# Mutations in a nanobody directed at an actinomycete serine/threonine protein kinase

The target is a serine/threonine protein kinase from Actinomycetes, possibly a single domain of it.

Target sequence: MADAACPGCGLALPATPGAPAREGYRSSPECAALLGEVVAFGMAHPVELARWHQTTTDAYLLQHVSADTKPIAMCFALNTLYLVLERGWTGLEGRAAHGHLANTVPRDEWLRFDVPASVGDVTVLEPALASSPEEQAAAVERWGRSVWAAWSHVHDDVRAMTDRQLGGWRP

Starting nanobody, numbered sequentially along the chain: QVQLVESGGGLVQAGGSLRLSCAASGSDYGILVSGWYRQAPGKQRELVAAIALNGKTIYADSVKGRFTLSRDNAKNTVYLQMNSLKPEDTAVYYCNVYDGIFYWGQGTQVTVSS

Modelled complex:
């Protein structure tokens, strides 16, 4: 039996018969299932993993962008990768920023950026294979950094937009 | 918008059983994780159990062997079967689902008397 490559991230996994495609994402059902496992594990280990949940969500979204992905969702994923990986924010602080920005930024300011040809070589498989919460945290960080690097063409725009929109606001 | 309808709470004597259910509707993206948290008076909210889309489950140590989480995908409903209940299980139980963001139920009271 041949593995099927995920249309978004390229991860090849054995196809699960009868698994429904995930609507709204350019993702195999197998990748979506691994995301669910990673999220569930993080729920059980909040001390180590609550701060990494946002990075998990961001990395998955940015590897599985579809025509239906809303500009605000893409911008939120990009701006928390920036804040967490470059500015030293926690994922929890980044999530608080999303709540603030959703209430303060006009709807027509959210941009949709072009998706790069490669969205990075690290996938949800790395954190899914972790054998401890500490290993999963490290794997999520590597995953987030790989995705952020793949989106390097938008870095200047995302930094400028995020810094302007926050304007010194901190959670 | 995802809506969650919880049911099945109530008062039960120690050693008894209850079954909680949580029906979800309105997810355009599909639910990847469903679970239950609980919060006793004066304590922090804690995970009780979670089930991923592929059926993999995780339980808090305090409930392993006594609680069973199951899912009916056709109904988008998860069930928490709570057996051998103890007074320490007294709490408000909250349904929680993830479809890309977390949604929370309004909570259902479980009270276990000695």
């Amino acid at each position: 039996m041949a593995d099927a490559a995920c249309p978004g991230c390229g991860l090849a996994l054995p196809a699960t018969p009868g698994a429904p495609a995930r609507e709204g994402y350019r993702s195999s059902p197998e990748c979506a299932a691994l995301l669910g496992e990673v999220v569930a594990f993080g729920m059980a280990h909040p001390v180590e993993l609550a701060r990494w949940h946002q990075t998990t969500t961001d990395a998955y979204l940015l590897q599985h962008v579809s025509a239906d992905t809303k500009p605000i969702a893409m911008c939120f994923a990009l701006n928390t990768l920036y804040l967490v990986l470059e500015r030293g924010w926690t994922g929890l602080e980044g999530r608080a920023a999303h709540g603030h920005l959703a209430n303060t930024v006009p709807r027509d300011e959210w941009l949709r950026f072009d998706v790069p040809a490669s969205v990075g070589d690290v996938t949800v498989l790395e954190p899914a294979l972790a054998s401890s919460p500490e290993e999963q945290a490290a794997a999520v960080e590597r995953w987030g950094r790989s995705v952020w690097a793949a989106w390097s063409h938008v870095h200047d725009d995302v930094r400028a937009m995020t810094d302007r929109q926050l304007g010194g606001w901190r959670p | 918008q995802v809506q969650l309808v919880e049911s099945g709470g109530g008062l039960v004597q120690a050693g008894g059983s209850l079954r909680l259910s949580c029906a979800a509707s309105g997810s355009d993206y599909g639910i990847l994780v469903s679970g239950w948290y609980r919060q006793a008076p004066g304590k922090q909210r804690e995970l009780v159990a979670a089930i991923a889309l592929n059926g993999k489950t995780i339980y808090a140590d305090s409930v392993k062997g006594r609680f069973t989480l199951s899912r009916d995908n056709a109904k988008n409903t998860v069930y928490l079967q709570m057996n051998s209940l103890k007074p320490e299980d007294t709490a408000v139980y909250y349904c929680n689902v993830y479809d890309g963001i977390f949604y929370w139920g309004q909570g259902t009271q479980v009270t276990v008397s000695s």

All structures and effects on binding described here are computed predictions, not measurements.

1. Mutating glycine 100 to tyrosine, in the nanobody's CDR3, is predicted to weaken binding to the target. Gly100 only grazes the target's Arg22 and Thr57, whereas the tyrosine lies against Tyr25, Leu35, Thr57 and Tyr60. CDR2 also gains some contact, but the nanobody's Asp99 loses its backbone hydrogen bond to target Arg22. The ring may fit only by disturbing the neighbouring backbone, at a cost the added contact does not repay. The starting design remains the running best.

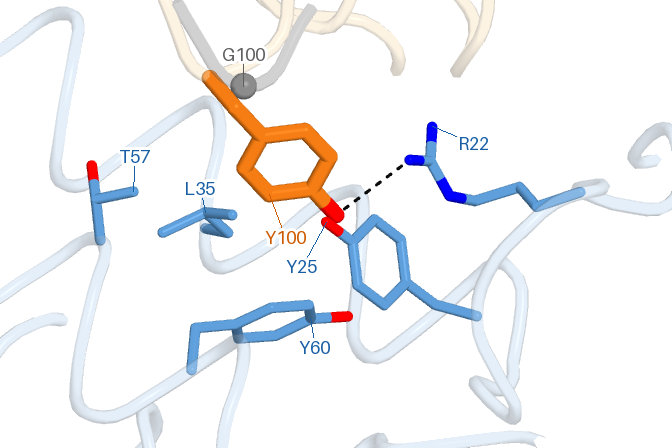
Glycine 100 to tyrosine, with the old residue in gray, the new one in orange and the target's Arg22, Tyr25, Leu35, Thr57 and Tyr60 in blue. Only one of the repeated predictions is pictured each time, with dashes for its possible hydrogen bonds; the discussion ignores those that don't recur across predictions.

2. The predicted affinity conferred by aspartate 28 to serine together with isoleucine 101 to glutamate exceeds that of the running best. In CDR1, serine brushes target Glu23 much as aspartate did. In CDR3, Ile101 had marginal contact with target Arg95, and the glutamate finds no stable partner. The nanobody's Ala50 also loses contact with target Met43, so the contacts do not explain the gain. Removing a negative charge near Glu23 or adding one near Arg95 could help, but neither mutation is tested alone. Both are carried forward.

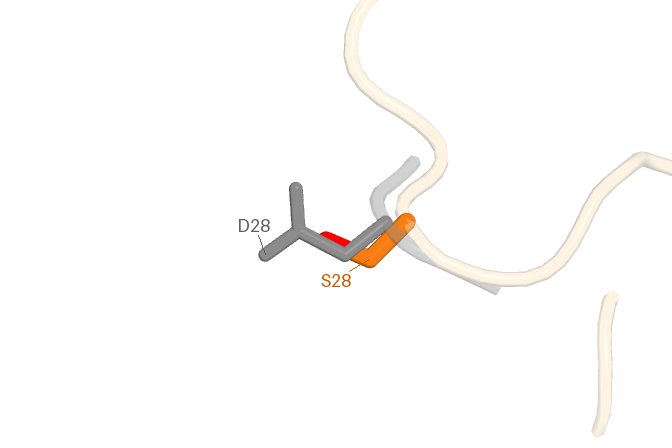
Aspartate 28 to serine, with no target residue near enough to be drawn.

3. The leucine 32 to proline variant, set against the running best, is a much weaker predicted binder. Leu32, in CDR1, rests against the target's loop residue Arg22 and helix residues Ala32 and Leu35. Proline keeps Arg22 and Leu35 but no longer reaches Ala32. The nanobody's Tyr29 loses its backbone hydrogen bond to Arg22 and its contact with Tyr25, and Asn54 no longer lies against target Glu37, although Asp99 gains a salt bridge to Arg22. Proline's short, constrained ring probably alters how CDR1 sits on the target. Leucine is retained.

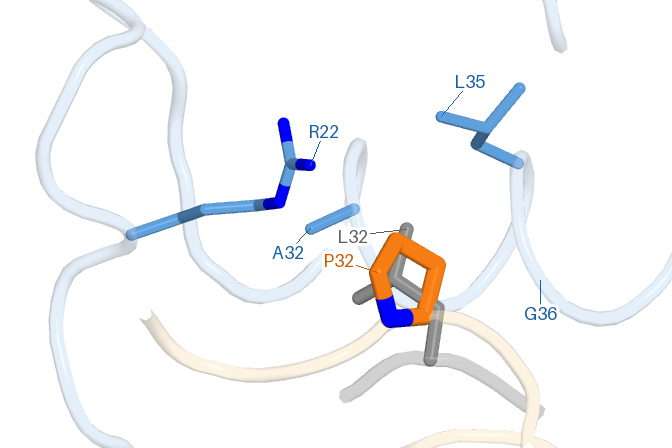
Leucine 32 to proline, beside target Arg22, Ala32, Leu35 and Gly36.

4. Combining leucine 32 to alanine with phenylalanine 102 to arginine is predicted to weaken binding greatly. The variant cannot be placed reliably on the target, so its contacts are unknown. In the running best, Leu32 meets target Arg22, Ala32 and Leu35, while Phe102 in CDR3 covers Val39, Met43 and His53. Alanine removes most of one hydrophobic side chain, and arginine brings a charge to a largely nonpolar patch. Either could account for the loss, and neither is kept.

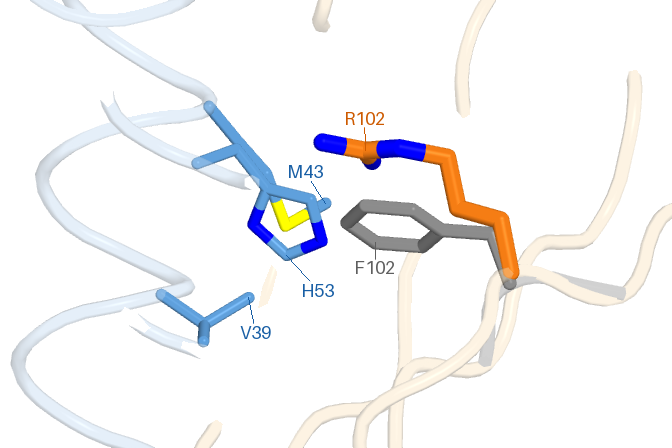
Phenylalanine 102 to arginine, laid onto the earlier design's pose, with target Val39, Met43 and His53.

5. The modelled affinity conferred by asparagine 54 to lysine roughly equals that of the running best. Asn54, in CDR2, touches target Glu37 and forms a hydrogen bond with it. Lysine might be expected to pair with that glutamate, but it lies against target Thr16 and Ala33 instead. The hydrogen bond thus appears dispensable, or the new contacts compensate for it. The running best keeps asparagine.

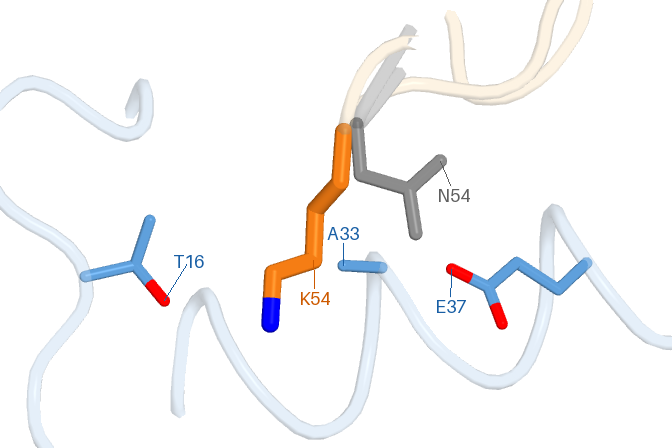
Asparagine 54 to lysine, with target Thr16, Ala33 and Glu37.

6. The variant carrying tyrosine 29 to isoleucine and phenylalanine 102 to tryptophan is a weaker predicted binder than the running best. Tyr29, in CDR1, lies along target Gly24 and Tyr25 and makes a backbone hydrogen bond to Arg22. Isoleucine touches Glu23 and Tyr25 and lacks that bond. Tryptophan preserves the contacts of Phe102 with target Val39, Met43 and His53 and adds a hydrogen bond to His53, while the nanobody's Ala50 regains Met43. The lost contacts suggest position 29 as the cause, but the pairing leaves this unproven. Both mutations are dropped.

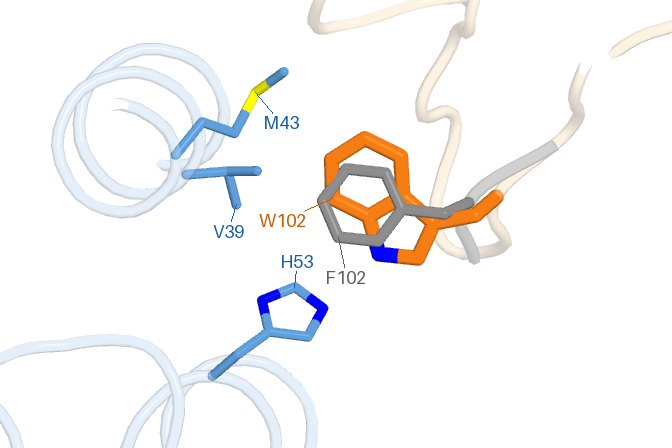
Phenylalanine 102 to tryptophan, with target Val39, Met43 and His53.

7. Mutating tyrosine 98 to methionine sharply weakens predicted binding, and no dependable arrangement of the complex emerges. Tyr98, in CDR3, sets its ring against the target's helical residues Leu35, Val39 and His53 and forms a hydrogen bond with Thr57. Methionine is hydrophobic too, but it is flexible and has neither ring nor hydroxyl. This single mutation suggests that the site needs more than nonpolar bulk, probably a rigid aromatic surface. Tyrosine stays.

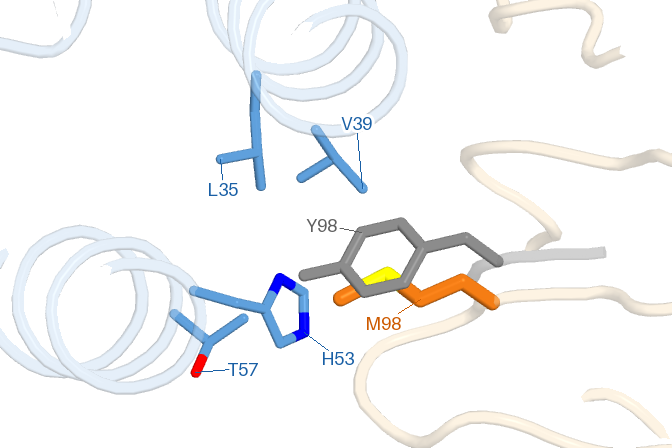
Tyrosine 98 to methionine, with target Leu35, Val39, His53 and Thr57.

8. The computed affinity conferred by glycine 100 to lysine trails that of the running best. Lysine reaches target Tyr25, where glycine had only slight contact with Arg22 and Thr57, and the nanobody's Tyr98 loses its hydrogen bond to Thr57. A positive charge near target Arg22 may be unfavorable. As with tyrosine at this position, the side chain may also simply be too large. The mutation is not carried forward.

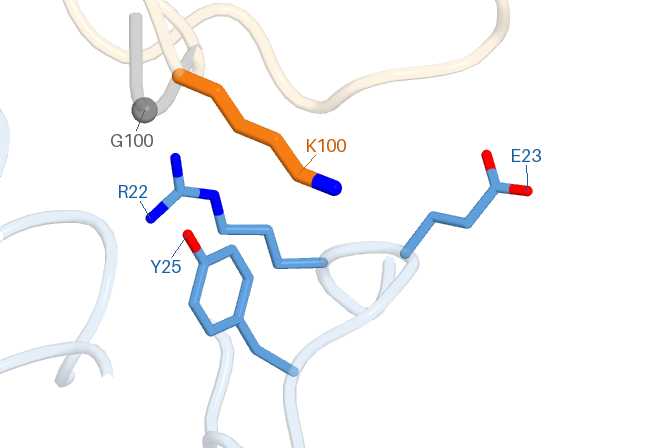
Glycine 100 to lysine, with target Arg22, Glu23 and Tyr25.

9. The glycine 100 to aspartate variant, set against the running best, is a stronger predicted binder. Aspartate makes only light contact with target Arg22 and Tyr25, hardly more than glycine made. The hydrogen bond from the nanobody's Tyr98 to target Thr57 disappears here too, so its loss alone is unlikely to explain the lysine result. A reading consistent with all three substitutions is that the position suits a short side chain, with negative charge perhaps helping near Arg22, although no salt bridge is seen. Asp100 joins Ser28 and Glu101 in the running best.

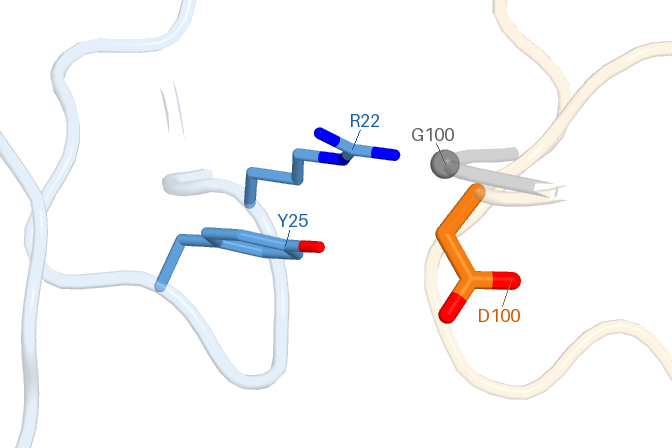
Glycine 100 to aspartate, with target Arg22 and Tyr25.

10. Mutating isoleucine 58 to tyrosine is predicted to strengthen binding. In the running best, this CDR2 residue touches Ala40 and Ala44 on a target helix. Tyrosine keeps both and also reaches Phe41, a contact that isoleucine made in the starting design but had since lost. The nanobody's Asp100 also settles against target Tyr25. The small alanine side chains probably leave a shallow surface that a broad ring covers well, with Phe41 offering an aromatic partner. Tyr58 is carried forward.

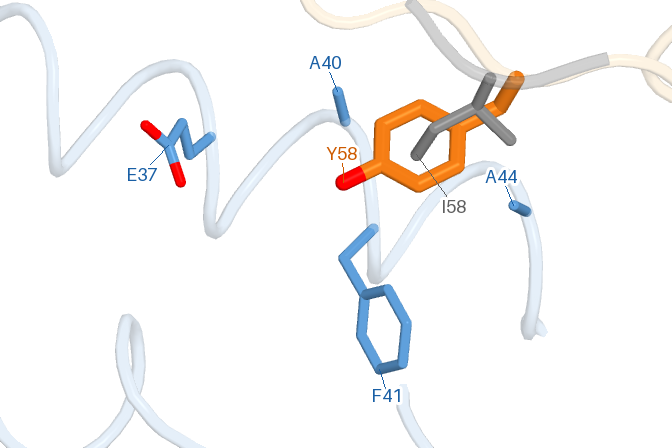
Isoleucine 58 to tyrosine, with target Glu37, Ala40, Phe41 and Ala44.

11. The predicted affinity conferred by valine 33 to phenylalanine falls far below that of the running best. Val33, in CDR1, sits against target Gly36, Val39, Ala40 and Met43, on successive turns of one helix. With phenylalanine, the nanobody has no well-defined position on the target. Valine probably fills the available space already, so that a larger ring would hold the two surfaces apart. Valine is retained.

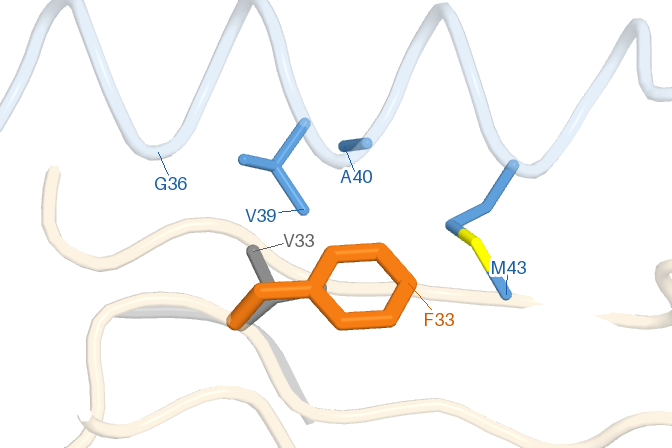
Valine 33 to phenylalanine, with target Gly36, Val39, Ala40 and Met43.

12. The variant combining asparagine 96 to tyrosine with phenylalanine 102 to threonine, both in CDR3, is a far weaker predicted binder than the running best. Tyr96 makes fuller contact with target Met43, which asparagine only skimmed. Thr102, however, keeps no consistent contact with the target, leaving the patch of Val39, Met43 and His53 without its phenylalanine ring. That loss is the likelier cause, although a cost from Tyr96 cannot be excluded. Neither mutation is kept.

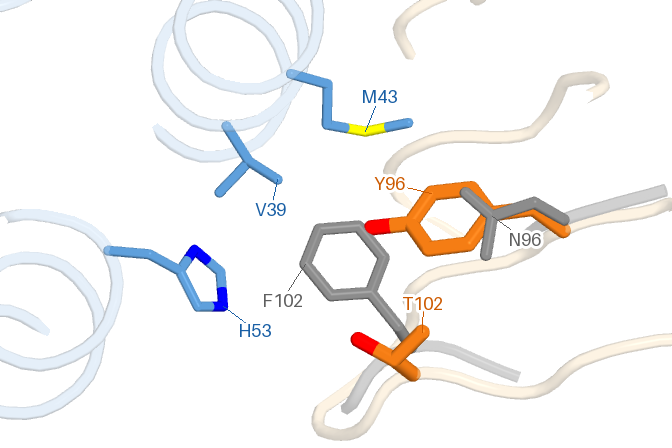
Phenylalanine 102 to threonine and asparagine 96 to tyrosine, with target Val39, Met43 and His53.

13. Mutating leucine 32 to aspartate and valine 33 to serine greatly weakens modelled binding. Asp32 forms a salt bridge with target Arg22 but gives up leucine's contacts with Ala32 and Leu35. Ser33 hydrogen bonds to the backbone of target Gly36 and still touches Val39 and Ala40, but not Met43. The nanobody's Tyr29 shifts toward target Glu23, losing Tyr25 and its backbone bond to Arg22. In the framework, Leu47 leaves target Met43 while Tyr37 gains a hydrogen bond to that residue's backbone. The new polar interactions apparently cannot replace the hydrophobic fit, though the share of each mutation is unknown. The running best is unchanged.

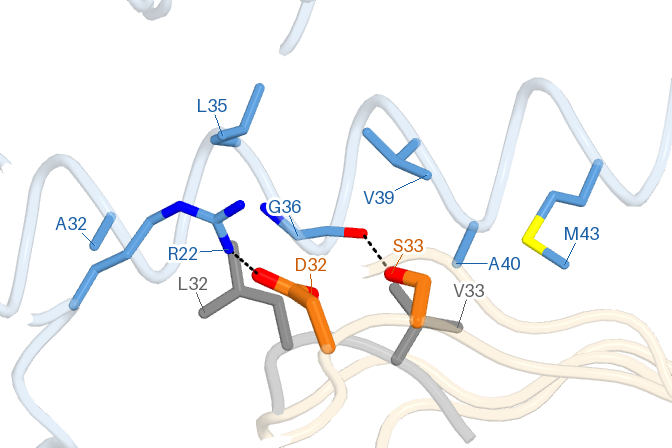
Valine 33 to serine and leucine 32 to aspartate, with target Arg22, Ala32, Leu35, Gly36, Val39, Ala40 and Met43.

14. The expected affinity conferred by aspartate 99 to asparagine with phenylalanine 102 to tyrosine trails that of the running best. Asn99 still hydrogen bonds to target Arg22, in place of the backbone bond made by Asp99, but carries no charge. Tyr102 retains target Met43 and loses Val39 and His53. The nanobody's Tyr29 also moves toward target Pro20, abandoning Arg22, Gly24 and Tyr25. Both mutations are chemically conservative, yet together they appear to loosen the hold on the target's loop and helices. Their effects cannot be separated, and both are dropped.

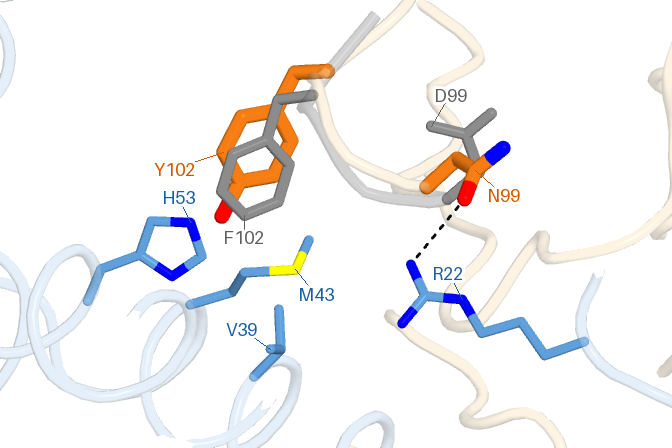
Phenylalanine 102 to tyrosine and aspartate 99 to asparagine, with target Arg22, Val39, Met43 and His53.

15. The variant with aspartate 100 to asparagine and glutamate 101 to tyrosine is predicted to bind about as well as the running best. Asn100 keeps aspartate's contact with target Tyr25, reaches Tyr60, and hydrogen bonds to Arg22 and Tyr25. The nanobody's Tyr98 recovers target Leu35 and its hydrogen bond to Thr57. Glu101, which by this stage forms a salt bridge with target Arg95, gives way to a tyrosine that only brushes Tyr25 and Ala73. Gains and losses may cancel, and negative charge at these two positions does not seem essential. Asp100 and Glu101 remain.

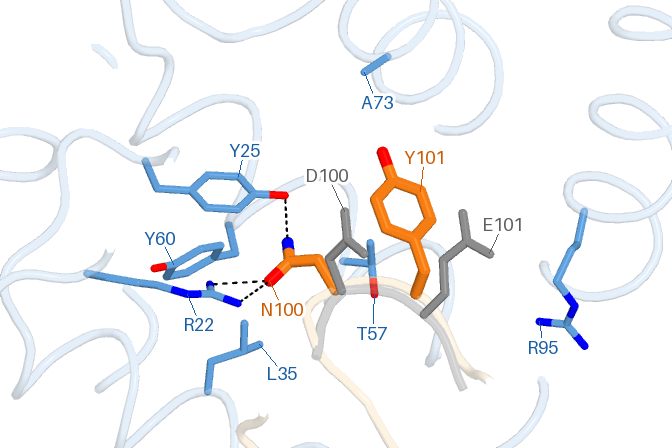
Aspartate 100 to asparagine and glutamate 101 to tyrosine, with target Arg22, Tyr25, Leu35, Thr57, Tyr60, Ala73 and Arg95.

16. Mutating leucine 32 to phenylalanine is predicted to weaken binding severely. The ring keeps leucine's contacts with target Arg22, Ala32 and Leu35 and adds Gly36, and the nanobody's Tyr98 regains its hydrogen bond to target Thr57. However, the nanobody's Tyr29 and Asp99 both lose their backbone hydrogen bonds to Arg22, and Tyr58 loses target Ala44. The extra bulk probably displaces the surrounding loops. Taken with the proline result, this suggests that the site depends on leucine's shape as well as its hydrophobicity. Leucine is retained.

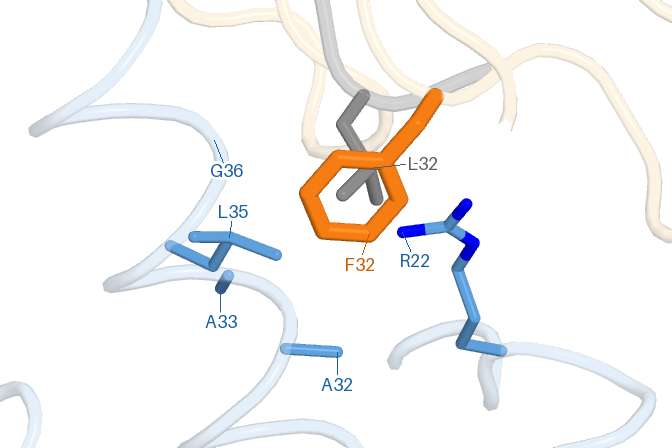
Leucine 32 to phenylalanine, with target Arg22, Ala32, Ala33, Leu35 and Gly36.

The best design overall is variant 10, which carries aspartate 28 to serine, isoleucine 58 to tyrosine, glycine 100 to aspartate and isoleucine 101 to glutamate. Its interface is modelled with confidence, and its predicted binding is far stronger than that of the starting design.

Final nanobody: QVQLVESGGGLVQAGGSLRLSCAASGSSYGILVSGWYRQAPGKQRELVAAIALNGKTYYADSVKGRFTLSRDNAKNTVYLQMNSLKPEDTAVYYCNVYDDEFYWGQGTQVTVSS

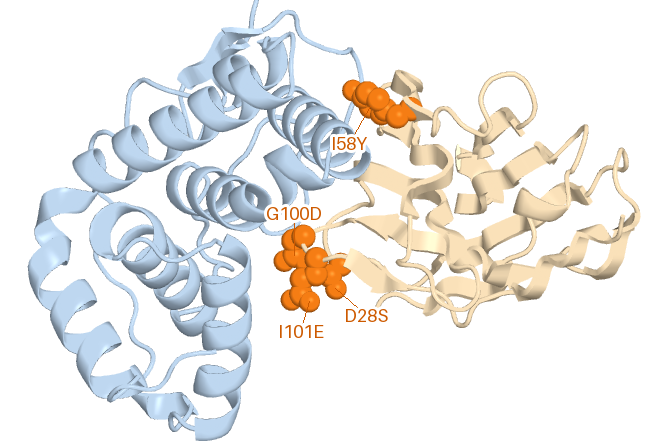
The final complex, with the target in pale blue, the nanobody in pale orange and the side chains that differ from the start as orange spheres.

The predictions favor a binder that fits closely against the largely nonpolar helical surface running from target Ala32 to Ala44, along with nearby His53. On the nanobody, this means leucine at 32, a compact valine at 33, and aromatic rings at 58, 98 and probably 102. Tyr58 covers target Ala40, Phe41 and Ala44, Tyr98 meets Val39, His53 and Thr57, and Phe102 covers Val39, Met43 and His53. Framework residues Tyr37 and Leu47 add further contact with target Met43.

At the target's loop, the favored designs keep the backbone hydrogen bonds from the nanobody's Tyr29 and Asp99 to Arg22, and place a short polar residue such as aspartate at 100. Ser28 and Glu101, the latter facing target Arg95, are supported only as a pair, while position 54 tolerates lysine. The changes to avoid are phenylalanine at 32 or 33, proline at 32, methionine at 98, and tyrosine or lysine at 100. The paired mutations also argue against small or charged replacements at 32 and 102 and a polar one at 33, even where these create new hydrogen bonds or salt bridges.